Computed effects of sequence changes in a three-helix minibinder against a TfoX/Sxy family protein

The target is a TfoX/Sxy family protein from an unclassified Mesorhizobium, and the sequence shown may be one domain of it. The binder is a minibinder of 63 residues. Everything said here about binding, structures and outcomes alike, comes from computational structure prediction and not from measurement.

Target sequence: MVERLRAALGQRAFTEQKMFGGTCFMLNGNMLIGTSKRGLLVRVGKAAHETAAARPHARPMEMGGRAMEGYVHVAPEGTATEADLDSWLDLALAFVETLPPKSKPAKVAKKRM

Starting binder sequence: SEKILKEFDKKFLKYYKKHPSKEALKELIDFFYRQLKKYPDNDTIRTYLEIAIMFLEIELESQ

This is the structural model for those sequences.
Amino acid sequence: MVERLRAALGQRAFTEQKMFGGTCFMLNGNMLIGTSKRGLLVRVGKAAHETAAARPHARPMEMGGRAMEGYVHVAPEGTATEADLDSWLDLALAFVETLPPKSKPAKVAKKRM
Amino acid sequence: SEKILKEFDKKFLKYYKKHPSKEALKELIDFFYRQLKKYPDNDTIRTYLEIAIMFLEIELESQ
């Protein structure tokens, strides 16, 4: 999965963060897709959430018993083909590419006119 | 800050290396929720903690 996502992302400015049992792909400091043996964690955003969560092998992500609106967990069966993976990646990119880049933690940047 | 994220990485890796029990997963999730309340306005810390909790919640559900 990690190699498939690297290939599909190509020359985009992404980073990878290893996290408990998986890898999270970040685009300009924003979460894009997390992958593990449990499937994909896909950031689709609020507008696409209902449609994405209704797709085969997908369900809303929950955190602390609350739905995390804009996040979907896709079981491994939901990415069995390259077309399935590309569809999920395209949906995540369509949202995450609209987000402003995150600031790096560093010295306080001075804001001036 | 980088220092705070390194502390979270160290805590995460400690649990990662031990094939954590459900109790250990719940403890780590609870710890990260407390850190979210402590750093509500830091986007970098919040992003890390939310992702970490989501991975841990998925693992907890799967056992």
């Amino acid at each position: 999965m990690v190699e498939r996502l690297r290939a599909a992302l190509g020359q985009r400015a992404f980073t990878e963060q290893k996290m408990f049992g998986g890898t999270c792909f970040m685009l300009n400091g924003n979460m894009l897709i997390g992958t593990s043996k449990r499937g994909l964690l896909v950031r689709v955003g609020k507008a696409a959430h209902e449609t994405a969560a209704a797709r085969p092998h997908a369900r809303p992500m929950e955190m602390g018993g609350r739905a995390m609106e804009g996040y979907v967990h896709v079981a491994p069966e939901g990415t069995a083909t390259e077309a399935d993976l590309d569809s999920w990646l395209d949906l995540a990119l369509a949202f995450v590419e609209t987000l402003p880049p995150k600031s790096k933690p560093a010295k306080v940047a001075k804001k001036r006119m | 800050s980088e220092k705070i994220l390194k502390e979270f990485d160290k805590k995460f890796l400690k649990y990662y290396k031990k094939h954590p029990s459900k109790e250990a997963l719940k403890e780590l999730i609870d710890f990260f929720y407390r850190q979210l309340k402590k750093y509500p306005d830091n986007d970098t810390i919040r992003t890390y903690l939310e992702i970490a909790i989501m991975f841990l919640e998925i693992e907890l559900e799967s056992q």

In the starting model, the binder lays three helices against the target, and helix 3 supplies most of the interface. Its Ile51 sits among target Met19, Cys24, Met26 and Met31. Met54 meets target Leu41, Met61, Met63 and Tyr71, and Ile58 lies against target Arg38, Met61 and His73. Phe55 contacts target Met19 and Gly34. Target Phe20 is a shared surface for binder Phe12 and Tyr16 (helix 1), Leu25 (helix 2), and Leu56 and Glu59 (helix 3). Polar contacts add to this: Tyr33 hydrogen-bonds to the backbone of target Met63 and Gly64, Glu57 to the backbone of Gly64, Thr47 to Lys102, and Glu59 forms a salt bridge with Arg38. Each variant below is compared with the parent sequence, meaning the best design up to that point.

The first variant is p.Phe12Leu/Tyr48Trp/Ile51Leu/Glu59Leu. In the parent sequence, Phe12 rests on target Phe20, Tyr48 touches Gln17 and Met19, Ile51 fills the methionine-rich patch, and Glu59 pairs with Arg38. The variant is predicted to be deleterious, and the parent sequence stays. The model gives no dependable placement for the binder, so new contacts cannot be read. Leu59 cannot pair with Arg38, which may contribute, but the four changes are not separated.

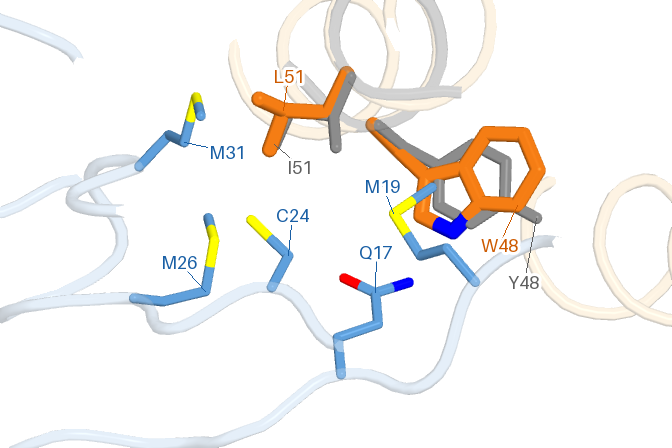
Close-up of p.Ile51Leu and p.Tyr48Trp laid onto the earlier pose, with the old side chains gray, the new ones orange, and target Gln17, Met19, Cys24, Met26 and Met31 blue. Dashes in these pictures mark polar contacts in a single prediction; only those that persist from model to model count as bonds in the text.

The next variant, p.Ser1Asp, alters the loop at the binder's N-terminus, where Ser1 has no steady contact with the target. It is predicted to be neutral and is not carried forward. Asp1 also makes no steady contact, so a new charge here probably has little to act on.

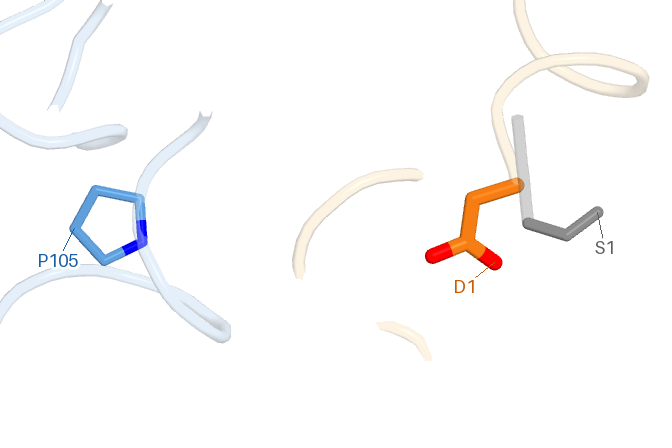
Close-up of p.Ser1Asp with target Pro105.

In p.Ile53Pro, the change falls in helix 3, where Ile53 lies against target Met63. The variant is predicted to be neutral, and the parent sequence is kept. Pro53 still meets Met63, but nearby Tyr33 loses its packing against Met63 and Gly64 and its hydrogen bond to the Gly64 backbone. The retained apolar contact may offset part of that loss. Proline often disturbs helices, so a neutral prediction is not a recommendation.

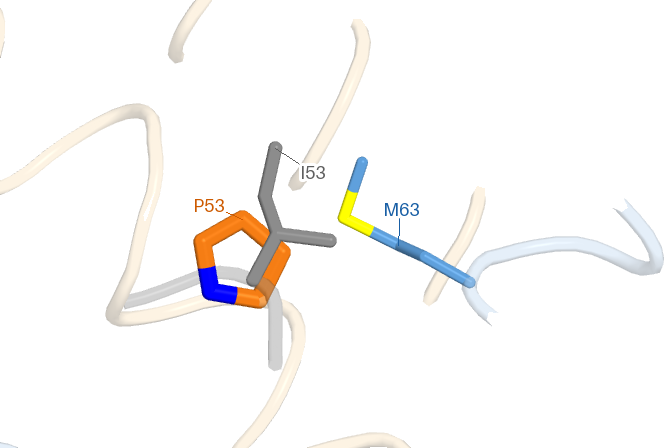
Close-up of p.Ile53Pro with target Met63.

The variant p.Leu25Trp/Tyr33Gln/Met54Phe/Leu56Trp touches helices 2 and 3. Leu25 and Leu56 both lie on target Phe20, Tyr33 bonds to the Met63 and Gly64 backbone, and Met54 occupies the pocket lined by Leu41, Met61, Met63 and Tyr71. The combination is predicted to be deleterious and is set aside. No reliable new contacts emerge. The larger aromatic side chains may be hard to fit, though no single change can be blamed.

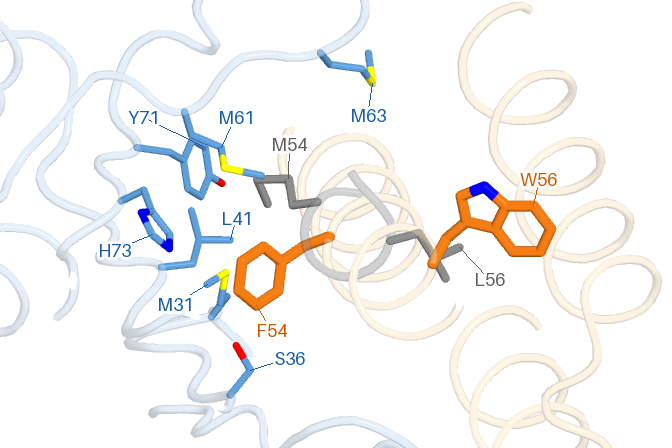
Close-up of p.Met54Phe and p.Leu56Trp with target Met31, Ser36, Leu41, Met61, Met63, Tyr71 and His73.

Three changes in helix 3 make up p.Arg46Tyr/Leu56Asn/Ile58Phe. Arg46 has no steady target contact, Leu56 covers Phe20, and Ile58 meets Arg38, Met61 and His73. This variant, too, is predicted to be deleterious, leaving the parent sequence unchanged. Its binding pose is uncertain, so the new contacts are unknown. Placing polar Asn56 opposite apolar Phe20 is one possible cost, but the combination does not isolate it.

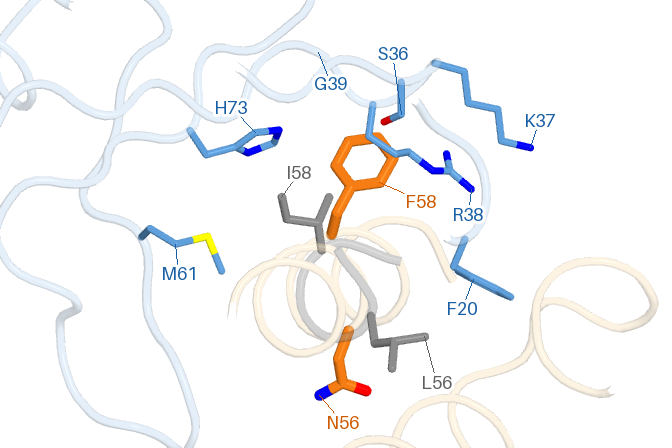
Close-up of p.Ile58Phe and p.Leu56Asn laid onto the earlier pose, with target Phe20, Ser36, Lys37, Arg38, Gly39, Met61 and His73.

Near the end of helix 3, Ser62 lies against target Arg38, and p.Ser62Ala removes its hydroxyl. The variant is predicted to be beneficial and becomes the parent sequence. Ala62 keeps the contact with Arg38. The smaller, less polar side chain may suit this edge better, although the contact list itself does not explain the gain.

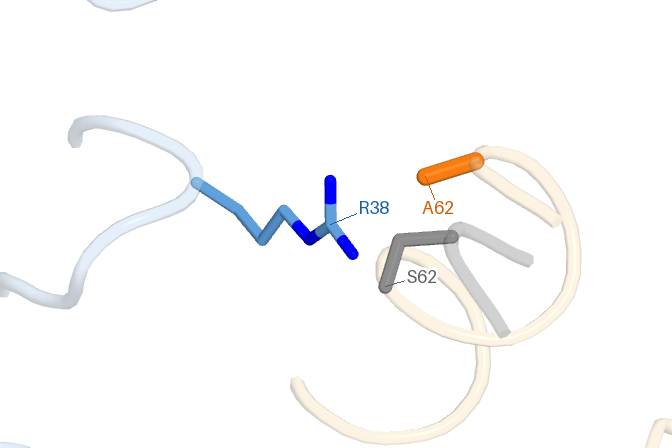
Close-up of p.Ser62Ala with target Arg38.

The variant p.Leu5Ala/Asp9Gln/Phe12Ile/Glu59Tyr changes three residues in helix 1 and one in helix 3. Leu5 grazes Gln17, Asp9 lightly touches Lys18, Met19 and Phe20, Phe12 covers Phe20, and Glu59 pairs with Arg38. Together the changes are predicted to be neutral, so they are not adopted. Gln9 gains a hydrogen bond to the Lys18 backbone, and Ile12 and Tyr59 both contact Phe20, but the salt bridge to Arg38 is gone. These gains and losses may roughly cancel.

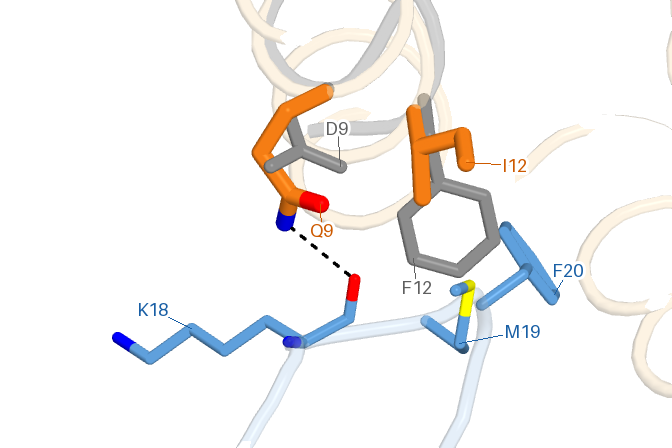
Close-up of p.Asp9Gln and p.Phe12Ile, with the old binder laid onto the new pose and target Lys18, Met19 and Phe20 shown.

Position 12 changes alone in p.Phe12Gly, which removes the whole aromatic side chain resting on Phe20. The variant is predicted to be beneficial and is carried forward. Gly12 only grazes Phe20, and Tyr33 loses its packing on Gly64. The contacts do not account for the improvement, and glycine normally makes a helix more flexible, so this result deserves caution.

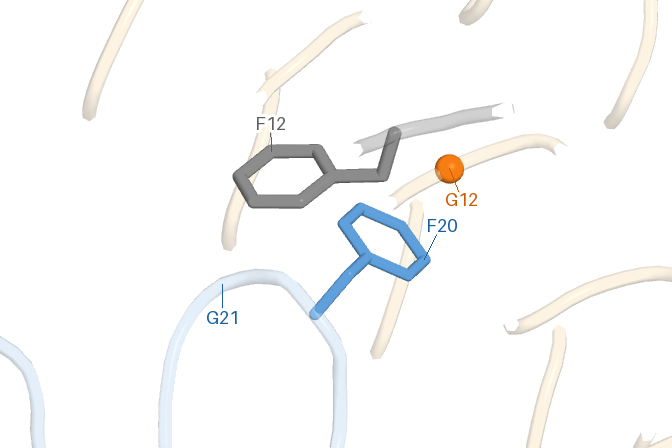
Close-up of p.Phe12Gly with target Phe20 and Gly21.

All three changes in p.Leu56Ile/Glu59Met/Ala62Phe lie on helix 3. In the parent sequence, Leu56 skims Phe20, Glu59 pairs with Arg38, and Ala62 rests on Arg38. The variant is predicted to be strongly deleterious and is dropped. Ile56 and Met59 meet Phe20, Met59 also touches Arg38, and Phe62 reaches Arg38 and His73, while Tyr16 loses Phe20. The bulk of Phe62 may be poorly tolerated where alanine fits, but its share of the loss is not isolated.

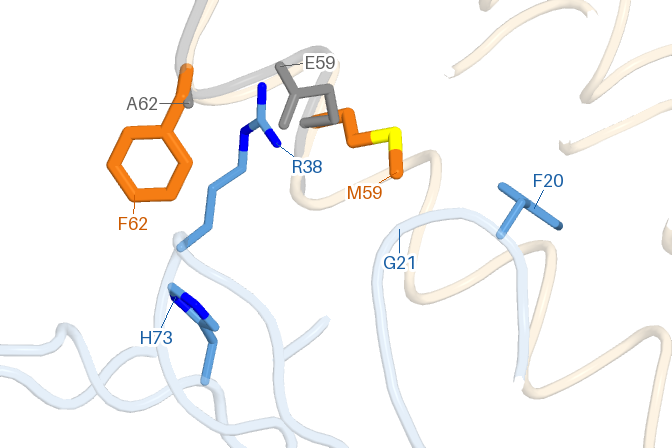
Close-up of p.Glu59Met and p.Ala62Phe with target Phe20, Gly21, Arg38 and His73.

A single hydroxyl is removed in p.Tyr48Phe, at a helix 3 position that contacts target Met19. The variant is predicted to be deleterious, and the parent sequence remains. Phe48 keeps the Met19 contact, and Glu57 newly touches Met61. Nothing in these contacts explains the loss.

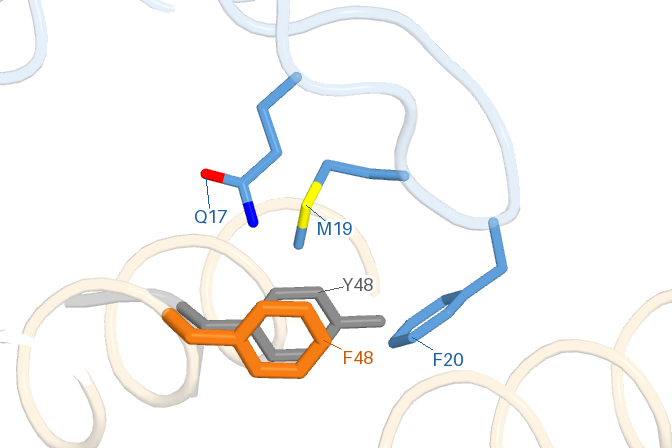
Close-up of p.Tyr48Phe with target Gln17, Met19 and Phe20.

The variant p.Asp9Leu/Thr47Glu/Ile58Leu combines one change in helix 1 with two in helix 3. Asp9 grazes Phe20, Thr47 lightly touches Met26 and Lys102, and Ile58 meets Arg38, Met61 and His73. The set is predicted to be beneficial and is adopted. Leu9 now packs against Gln17 and Met19, and Leu58 adds Leu41 to its contacts. Glu47 forms salt bridges with Arg43 and Lys102 and a hydrogen bond to the Met31 backbone. Its negative charge suits these basic residues and is a plausible contributor, though the three effects are not separated.

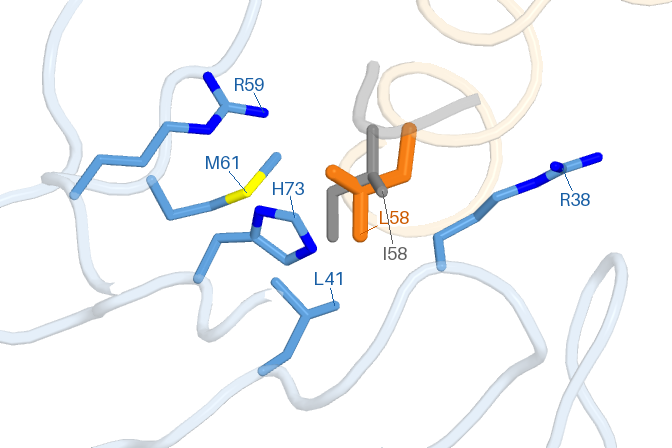
Close-up of p.Ile58Leu with target Arg38, Leu41, Arg59, Met61 and His73.

In helix 1, p.Tyr16Phe removes the hydroxyl of a residue that lies on target Phe20. It is predicted to be neutral and is not carried forward. Phe16 keeps the same contact, which suggests that the aromatic ring matters here more than the hydroxyl.

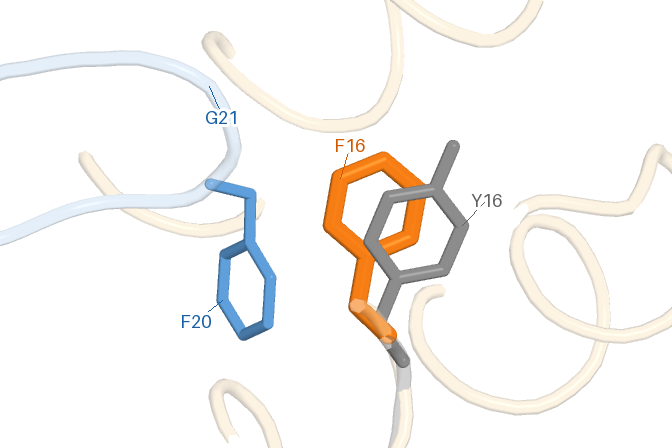
Close-up of p.Tyr16Phe with target Phe20 and Gly21.

The variant p.Leu5Phe/Asp43Pro/Tyr48Leu/Leu49Ala spans helices 1 and 3. Leu5 and Leu49 have no steady target contact, Asp43 grazes Lys102, and Tyr48 packs against Gln17 and Met26. The variant is predicted to be beneficial and becomes the parent sequence. Phe5 and Ala49 remain out of steady contact, Pro43 still grazes Lys102, and Leu48 only lightly touches Gln17 and Met19. Leu9 gains Phe20, while Glu47 loses its packing on Met31. The contacts do not show which change helps.

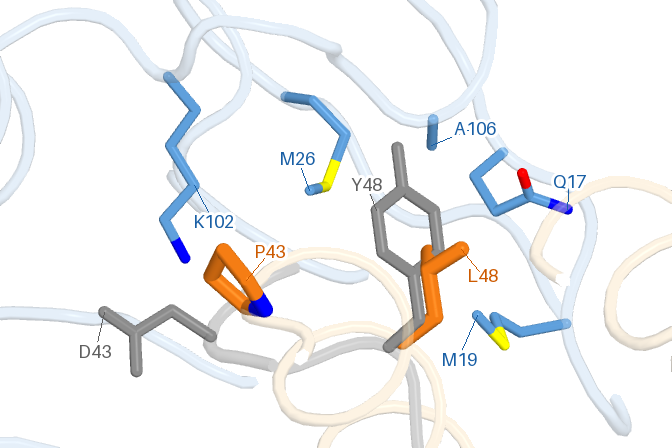
Close-up of p.Tyr48Leu and p.Asp43Pro with target Gln17, Met19, Met26, Lys102 and Ala106.

In p.Leu13Asn/Tyr33Trp/Met54Glu/Glu59Lys, all three helices change. Leu13 packs against Lys18, Met19 and Phe20; Tyr33 meets Met63 and bonds to the Gly64 backbone; Met54 contacts Met31, Met61 and Tyr71; and Glu59 pairs with Arg38. The variant is predicted to be strongly deleterious and is rejected. The binder shifts on the target. Asn13 and Lys59 hydrogen-bond to the Phe20 backbone, Glu54 bonds to Tyr71, and Trp33 has no steady contact. Putting a charge at position 54, beside Met31 and Met61, is a likely cost, but not an isolated one.

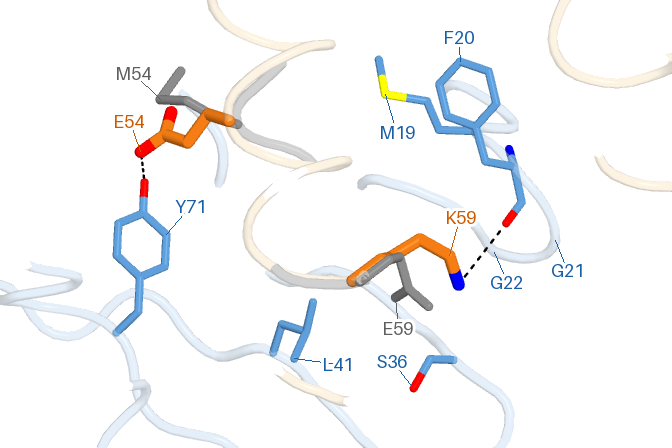
Close-up of p.Met54Glu and p.Glu59Lys, with the old binder laid onto the new pose and target Met19, Phe20, Gly21, Gly22, Ser36, Leu41 and Tyr71 shown.

The change p.Tyr16Phe returns, now in the newer parent sequence, where Tyr16 again rests on Phe20. It is once more predicted to be neutral, and Tyr16 is retained. Phe16 holds the same contact, consistent with a limited role for the hydroxyl.

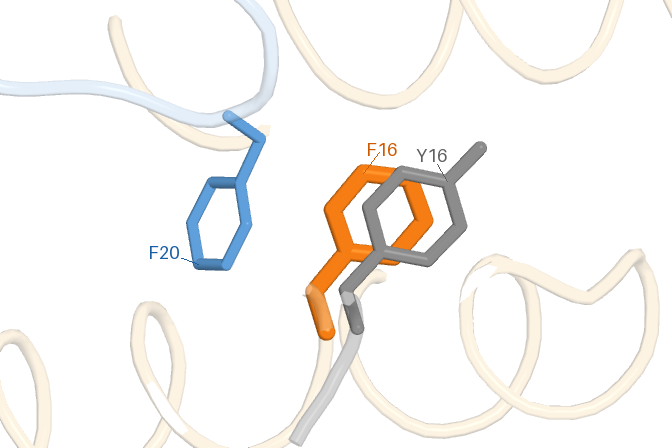
Close-up of p.Tyr16Phe in the newer parent sequence with target Phe20.

The variant p.Tyr16Phe/Pro20Gln/Glu57Gln joins that change to two others. Tyr16 lies on Phe20, Pro20 sits in a loop without steady target contact, and Glu57 hydrogen-bonds to the Gly64 backbone. The combination is predicted to be beneficial and is carried forward. Phe16 now touches Gly21 as well as Phe20, Gln20 stays out of contact, and Gln57 packs against Met61 instead of bonding to Gly64. Tyr33 gains a hydrogen bond to the Met63 backbone. Uncharged Gln57 may sit more easily beside Met61, but the variant does not separate it from the other changes.

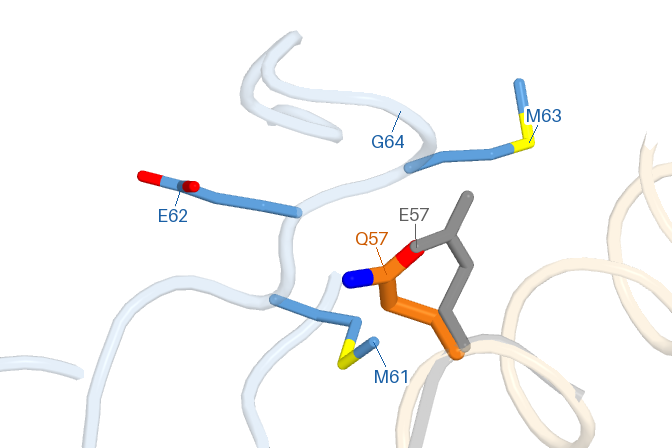
Close-up of p.Glu57Gln with target Met61, Glu62, Met63 and Gly64.

Four helix 3 changes form p.Leu48His/Gln57Trp/Glu59Tyr/Glu61Ser. Leu48 touches Gln17, Gln57 meets Met61, Glu59 pairs with Arg38, and Glu61 pairs with Arg59. The variant is predicted to be strongly deleterious, and the parent sequence stands. His48 loses steady contact, Trp57 spreads over Leu41, Met61, Met63 and His73, Tyr59 moves to Phe20, and Ser61 touches Arg38. Tyr33 loses its contacts with Met63. The loss of two acids facing arginines probably contributes, although the changes come together.

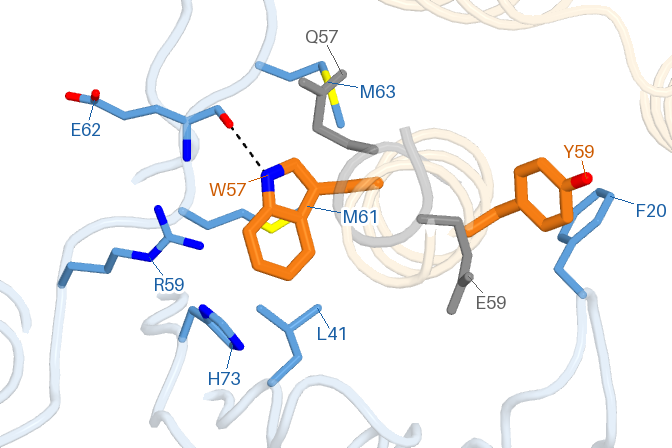
Close-up of p.Gln57Trp and p.Glu59Tyr with target Phe20, Leu41, Arg59, Met61, Glu62, Met63 and His73.

Helix 2 is tested alone with p.Tyr33Leu. Tyr33 packs on Met63 and hydrogen-bonds to the backbone of Met63 and Gly64. The variant is predicted to be neutral and is not adopted. Leu33 has no steady target contact, so these hydrogen bonds appear to add little to the predicted outcome.

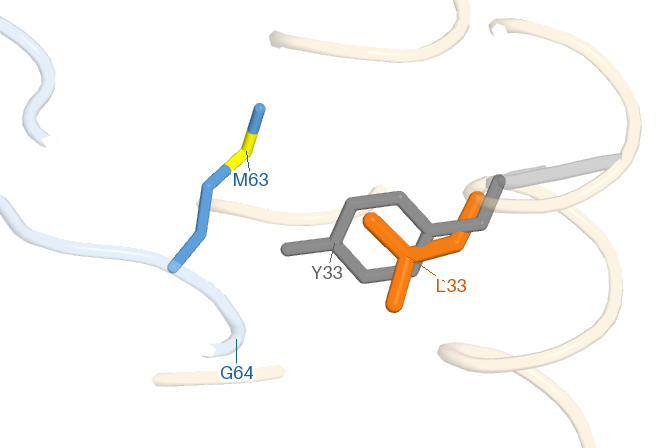
Close-up of p.Tyr33Leu with target Met63 and Gly64.

The variant p.Leu9Val/Pro43Asp/Leu58Trp revisits three positions. Leu9 packs against Met19 and Phe20, Pro43 grazes Lys102, and Leu58 meets Arg38, Leu41, Met61 and His73. The result is predicted to be strongly deleterious, and the parent sequence is kept. Val9 makes only light contacts, while Asp43 packs on Lys102. Trp58 adds Ser36, Gly39 and Leu40, yet Met54 loses Met31 and Gln57 loses Met61. Tryptophan may be too large for this site, though the other two changes could also contribute.

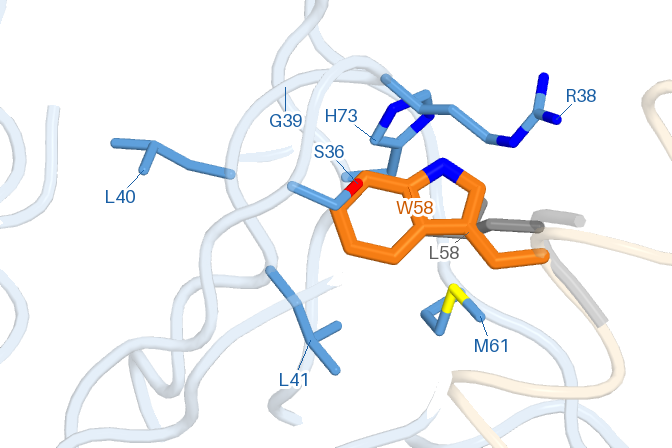
Close-up of p.Leu58Trp with target Ser36, Arg38, Gly39, Leu40, Leu41, Met61 and His73.

The best design overall is therefore the parent sequence that carries p.Tyr16Phe/Pro20Gln/Glu57Gln along with the changes adopted before it. Relative to the starting design, it is predicted to be strongly beneficial.

Final binder sequence: SEKIFKEFLKKGLKYFKKHQSKEALKELIDFFYRQLKKYPDNPTIRELAEIAIMFLQLELEAQ

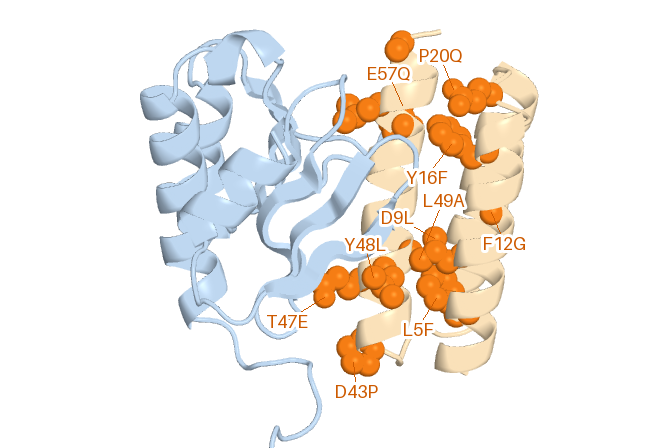
The whole final complex, with the target pale blue, the binder pale orange, and the side chains that differ from the starting design shown as orange spheres.

Taken together, the predictions favor a binder whose third helix places apolar side chains along the target's methionine-rich groove. Ile51, Met54, Phe55 and Leu58 carry this surface in the final model. Leucine at 58 appears in a beneficial combination, whereas phenylalanine and tryptophan there appear only in deleterious ones. Position 54 favors methionine over phenylalanine or glutamate, again from combined changes. Phe55 is never varied, so its importance rests on its contacts alone.

Around target Phe20, the predictions favor apolar contacts from helix 1, with Leu9, Leu13 and an aromatic residue at 16; tyrosine and phenylalanine are interchangeable there when tested alone. Position 12 does not need a large side chain, as glycine is favored over phenylalanine.

The basic residues at the rim call for acids: Glu47 toward Arg43 and Lys102, Glu59 toward Arg38, and Glu61 toward Arg59. The case for Glu59 is not absolute, because tyrosine there belongs to one neutral combination as well as a strongly deleterious one. At 62, small alanine is favored over serine, and phenylalanine is best avoided. Tyr33 appears dispensable, since leucine is neutral. The main things to avoid are oversized aromatics at 58 and 62, a charge at 54, and the loss of several acids facing arginines at once.